Interviewer: What surface of the target does this binder cover?

Designer: The target is an ACT domain-containing protein from Eubacteriales. The first two helices of a 63-residue minibinder lie across its strands and adjoining loops, covering a hydrophobic patch bordered by polar and charged side chains. All structures and binding effects here are computed, not measured.

Interviewer: The target sequence is: MKQLSVFMENREGRLEEVLAVLKNNKVNIASLSLADTNEFGILRMLVNKPEAAYDALKRNGFSSRLTDVLAVKLSHRVGMLQELLEAICEVHINIEYMYALSTGGDDASMVLKTSNLEATEKTLRDKGVEIITPEEIGLDFD

The starting binder is: NEEPELPQTAIEMLEHMREEAEKGPISKQAIRAFLAAIRSYEKAGETKIAEYLRRELRRFLSQ

Predicted structure:
Amino acid sequence: MKQLSVFMENREGRLEEVLAVLKNNKVNIASLSLADTNEFGILRMLVNKPEAAYDALKRNGFSSRLTDVLAVKLSHRVGMLQELLEAICEVHINIEYMYALSTGGDDASMVLKTSNLEATEKTLRDKGVEIITPEEIGLDFD
Amino acid sequence: NEEPELPQTAIEMLEHMREEAEKGPISKQAIRAFLAAIRSYEKAGETKIAEYLRRELRRFLSQ
């Protein structure tokens, strides 16, 4: 699925501007993660209309990028995250970052960006890990 | 050993700038965000990272 990343200087009102652009273009946000420093931030989002959001942000003076990511479901079992990370490491894939995804269910979900998403997806499916689709998190396209 | 270990945010910014440079002239907003990243690393005392990013910015802008 597509992640929308916004690259911006950290100053008053910039985050509010991004959210207003998305609201004005009827873009829903399913997940949000801010990678922040004193002067600079990367806002990572899963949205229901990623290309429309990208275009709207560009028209409104923001710099953004669309990136492929994986969303995976973690069972309530102790050690499930560790097992997932071990499986990825066995095939020498680097995990660049990850963040939580709220699905409203009993199970936790995570977004993953790795050095090789195709190989990551195969490895996790072979281990019986469920890969989440946009439809499952309410990112349906009509 | 001229390339320092980069935090993930610096790696993401570099990937973004490379993609922007391939598409055409880099936007003012992208340049402004990159300069803010450099300033943030300078304030944190990460001088080698800031210098590396400054060199990379010059390369992006000379294309």

How does E19G, in the binder's first helix, fare?

Designer: Predicted binding is weaker. The glutamate lies against target R65 and forms a salt bridge with it, whereas glycine makes no lasting contact. Losing that charge pair probably matters, and glycine may also loosen the helix. The starting design remains the baseline, the best design so far, on which each variant is built.

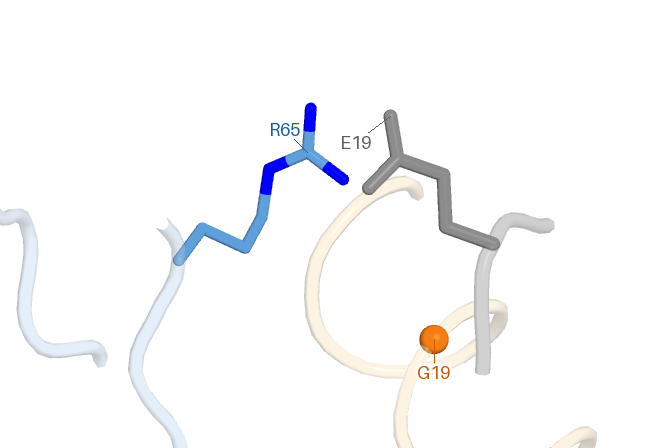
E19G beside target R65, with the old side chain in gray, the new in orange and target residues in blue. In every panel, a dashed line is a polar contact in that particular model; only those that persist from model to model count as bonds in the text.

Interviewer: What about A33K, in the second helix?

Designer: The calculation strongly disfavors it. Alanine rests on target F7, and with lysine the binder cannot be placed reliably at all. A long, charged side chain plausibly fits badly against this hydrophobic patch.

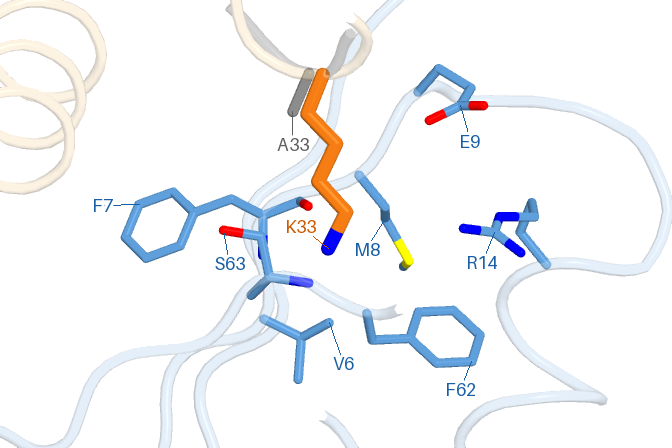
A33K laid onto the earlier design's pose, with target residues including F7, M8 and E9.

Interviewer: And T9M, in the first helix?

Designer: It is favored and becomes the baseline. Threonine touches only target I42, while methionine keeps that contact and extends to A35, D36, T37, F40 and G41. Its longer, flexible, nonpolar side chain seems to fill space along the target's strands and loop that threonine cannot reach.

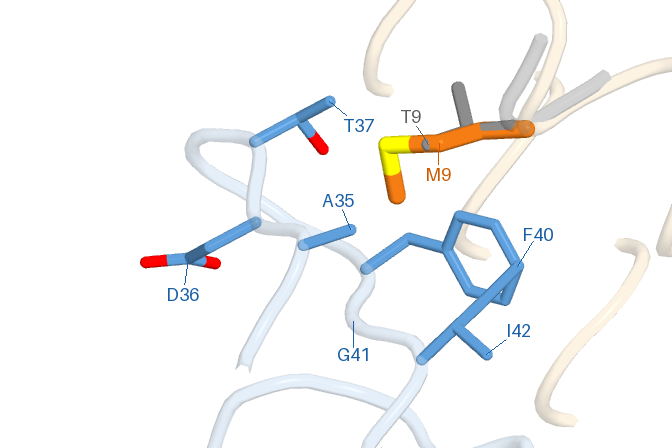
T9M with target A35, D36, T37, F40, G41 and I42.

Interviewer: What does H16L do, further along that helix?

Designer: It makes predicted binding much weaker. Histidine lies against target F7, S64 and R65 and hydrogen bonds to S63. Leucine still touches F7, S63 and R65, but its side chain cannot hydrogen bond. This partly polar site appears to need more than hydrophobic contact.

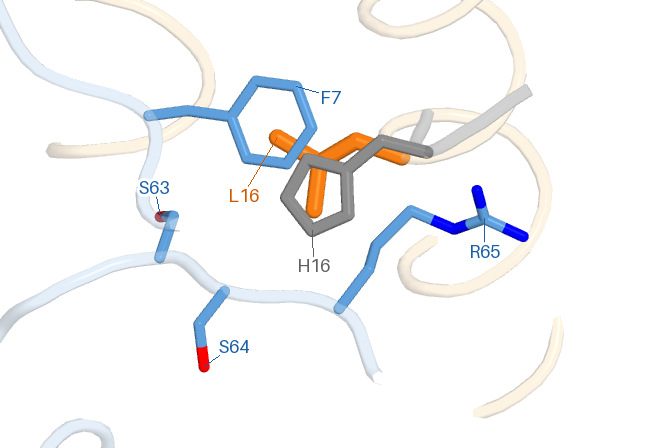
H16L with target F7, S63, S64 and R65.

Interviewer: How do Q8L, S27N and R32M fare together?

Designer: They are heavily disfavored. In the first helix, Q8 hydrogen bonds to target E96 and touches Y97, while leucine keeps only Y97. The binder's loop residue 27 only grazes the target either way, and position 32 in the second helix still meets target E9. The lost hydrogen bond is a possible cause, but no mutation is isolated.

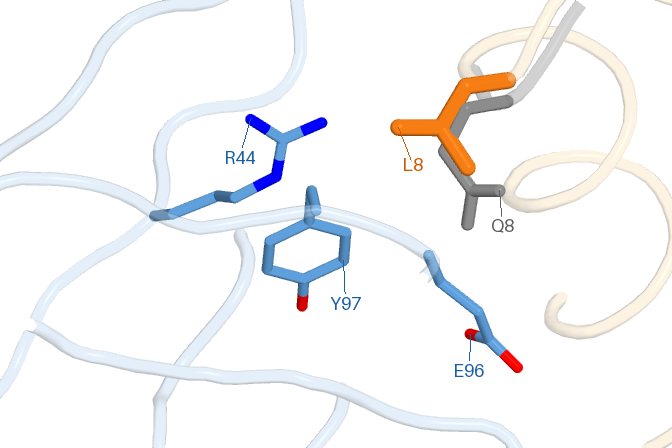
Q8L with target R44, E96 and Y97.

Interviewer: What about M9T with E22A and Q29N?

Designer: Predicted binding is far weaker. Threonine keeps only target F40 and I42 from methionine's broad footprint. In the second helix, N29 merely brushes target G61 and its surroundings, where glutamine made firmer contact. Position 22 in the first helix stays off the interface. Given the T9M result, losing methionine probably contributes.

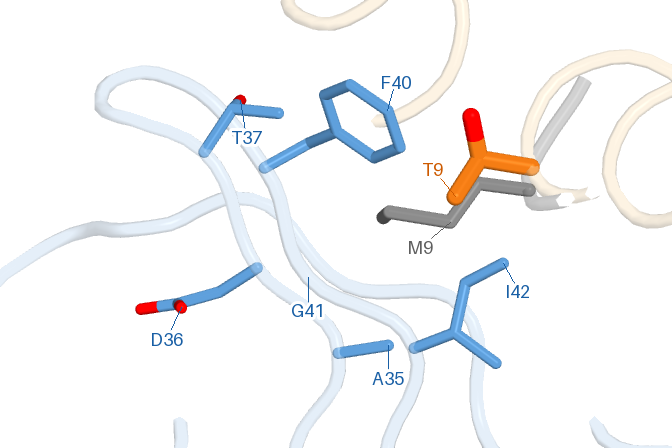
M9T with target A35, D36, T37, F40, G41 and I42.

Interviewer: And Q29P alone?

Designer: The calculation favors it, so it joins the baseline. Glutamine touches target G61, while proline sits against both G61 and F62. Proline is often tolerated near the start of a helix, as here, and its compact ring may suit this target loop.

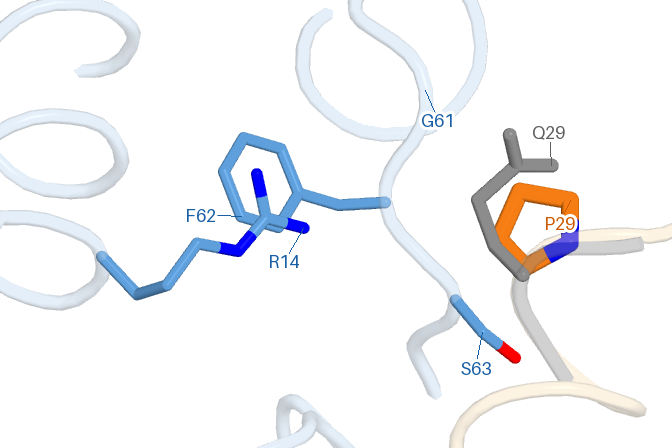
Q29P with target R14, G61, F62 and S63.

Interviewer: What does H16L do on this baseline?

Designer: It is disfavored again. Leucine retains target F7 and R65 but gives up S64 and the hydrogen bond to S63. Binder E20 picks up a bond to S63 instead, which apparently does not replace what histidine provides.

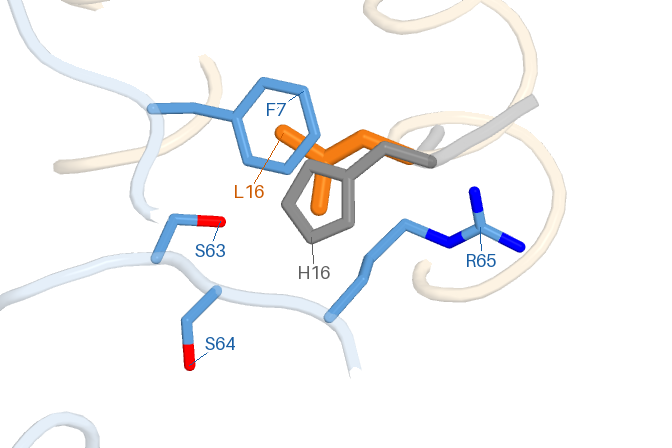
H16L with target F7, S63, S64 and R65.

Interviewer: How does A33V compare?

Designer: Predicted binding is essentially unchanged, so alanine stays. In this baseline it touches target F7 and M8, and valine adds E9 and F40. Nearby, binder A36 trades target E9 for E39. There seems to be room for a slightly larger nonpolar group, though extra contact brings no clear gain.

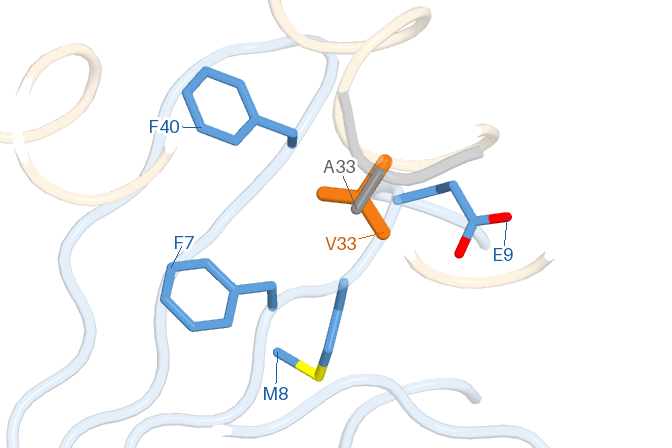
A33V with target F7, M8, E9 and F40.

Interviewer: What about N1S, E2P and E22A?

Designer: This variant is favored, and all three mutations carry forward. Binder positions 1 and 2 lie in the opening loop and 22 in the first helix. None holds a target contact before or after, so the contacts do not explain the gain.

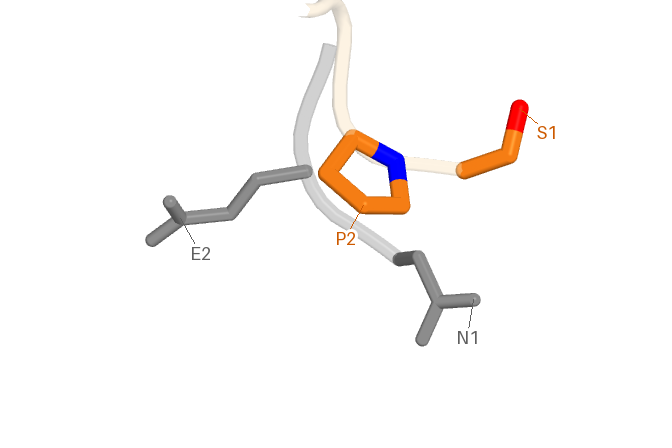
N1S and E2P, with no target residue close enough to draw.

Interviewer: How do Q8W, S27N and A33F fare?

Designer: Predicted binding weakens sharply. Tryptophan keeps target E96 but loses Y97, and N27 loses serine's faint touch on target S63. Phenylalanine adds target F40 and I42 to alanine's contacts, while binder M13 loses both F7 and F40. The large ring may displace that neighbor, although the blame cannot be assigned to one mutation.

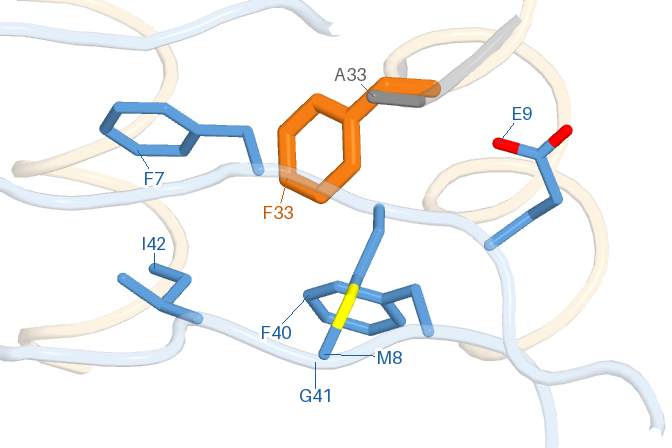
A33F with target F7, M8, E9, F40, G41 and I42.

Interviewer: And A30S, A33V and L35R, all in the second helix?

Designer: Predicted binding is stronger, and the trio enters the baseline. Serine turns a glancing contact with target S63 into a hydrogen bond. Valine adds target F40, which binder S40 and Y41 now also touch, while position 35 stays off the interface. Since A33V alone was neutral earlier, the new hydrogen bond is an appealing explanation, but it is not tested separately.

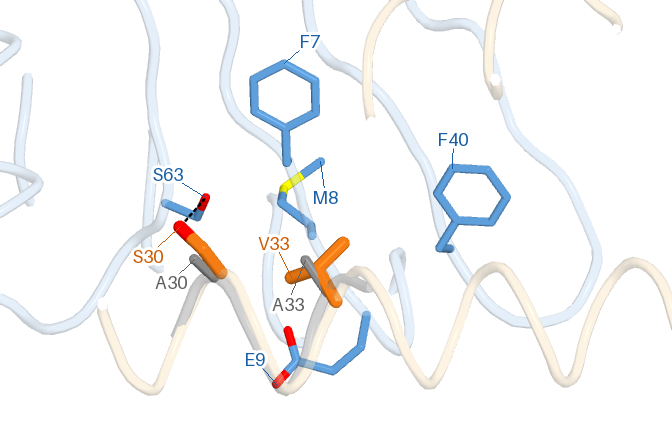
A33V and A30S with target F7, M8, E9, F40 and S63.

Interviewer: What does E20R do in the first helix?

Designer: The calculation disfavors it. Glutamate only skims target S63, whereas arginine hydrogen bonds to target Y54. Meanwhile binder P29 loses its contact with target F62, so the new bond may come at the expense of the fit against that loop.

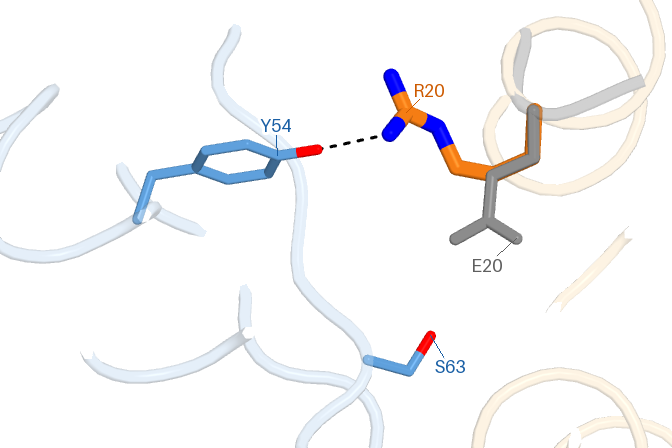
E20R with target Y54 and S63.

Interviewer: What about M9T, K28E and A37L?

Designer: They are strongly disfavored, and no dependable bound arrangement emerges. In the baseline, M9 has its broad footprint, and in the second helix A37 rests on target F40 while K28 has no stable contact. Losing methionine probably hurts and leucine may crowd F40, but the effects cannot be separated.

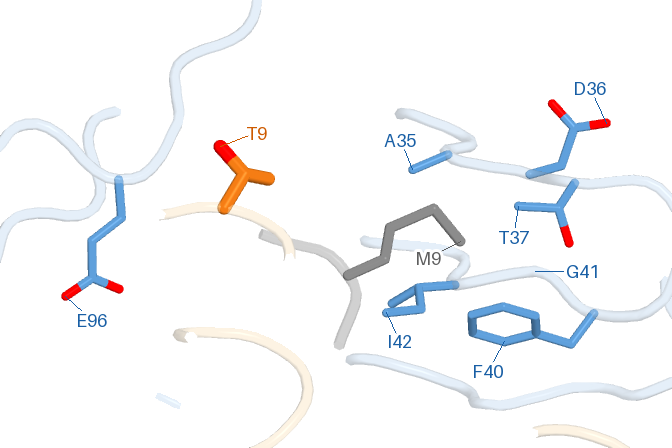
M9T laid onto the earlier design's pose, with target residues including A35, T37, F40 and I42.

Interviewer: How do H16F, S30A and E56M compare?

Designer: They give weaker predicted binding. Phenylalanine covers much the same target residues as histidine, but positions 16 and 30 both lose their hydrogen bonds to target S63. Binder P29 also comes away from target G61 and F62. Position 56, in the third helix, stays off the interface. Together with H16L, this suggests that polar contact with S63 matters.

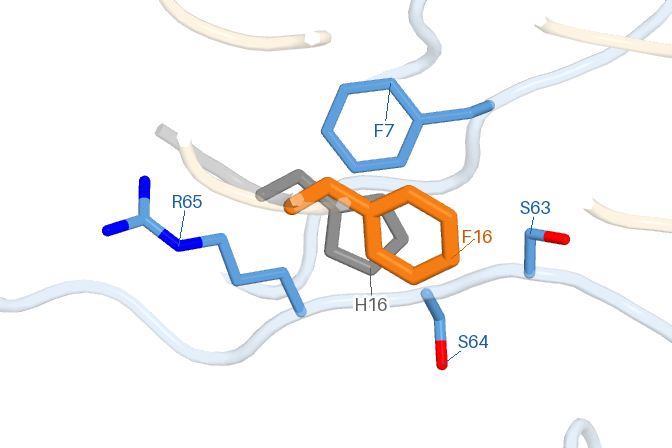
H16F with target F7, S63, S64 and R65.

Interviewer: And M9N?

Designer: It is disfavored, so methionine stays. Asparagine retains only target I42, and binder A36 and R39 no longer nestle against target E39. Like threonine, it is probably too short and polar for the space methionine occupies.

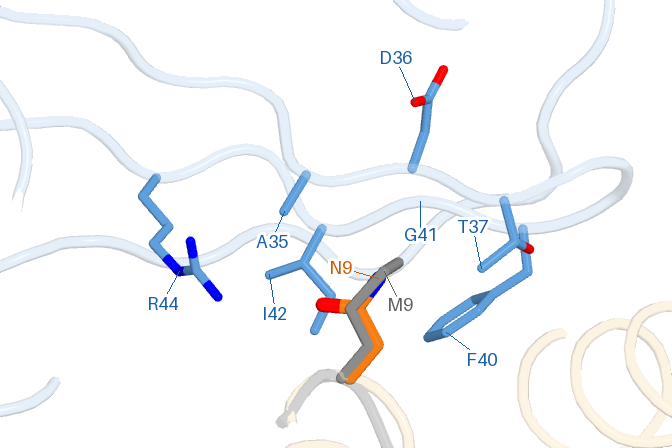
M9N with target A35, D36, T37, F40, G41, I42 and R44.

Interviewer: Which design is best overall?

Designer: The one carrying N1S, E2P, T9M, E22A, Q29P, A30S, A33V and L35R. Its predicted binding is far stronger than the starting design's, and its interface is modelled with confidence.

Its sequence is: SPEPELPQMAIEMLEHMREEAAKGPISKPSIRVFRAAIRSYEKAGETKIAEYLRRELRRFLSQ

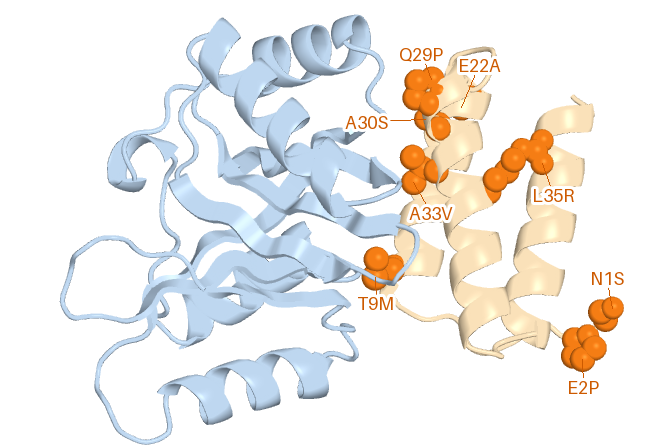
The whole final complex, with the target pale blue, the binder pale orange and side chains that differ from the start as orange spheres.

Interviewer: What does this target want from a binder?

Designer: The predictions favor nonpolar cover for target F7, F40 and I42. The clearest preference is a long, flexible methionine at binder position 9, accompanied by M13, alanine or valine at 33, and A37. At the target's G61 to S63 loop, they favor proline at 29 and hydrogen-bonding partners for S63: histidine at 16 and, less certainly, serine at 30.

Around the edge, the favored design keeps binder Q8 against target E96 and Y97, and binder S40 hydrogen bonded to target T37. Salt bridges join binder E12 to target R44, binder E15 and E19 to target R65, binder R32 to target E9, and binder R39 and K43 to target E39. Of these edge positions, only 19 is tested alone.

The predictions argue against short polar residues at 9, leucine at 16, glycine at 19, arginine at 20 and lysine at 33. Hydrophobic replacements at 8, phenylalanine at 16 or 33, and leucine at 37 are also suspect, though they appear only alongside other mutations.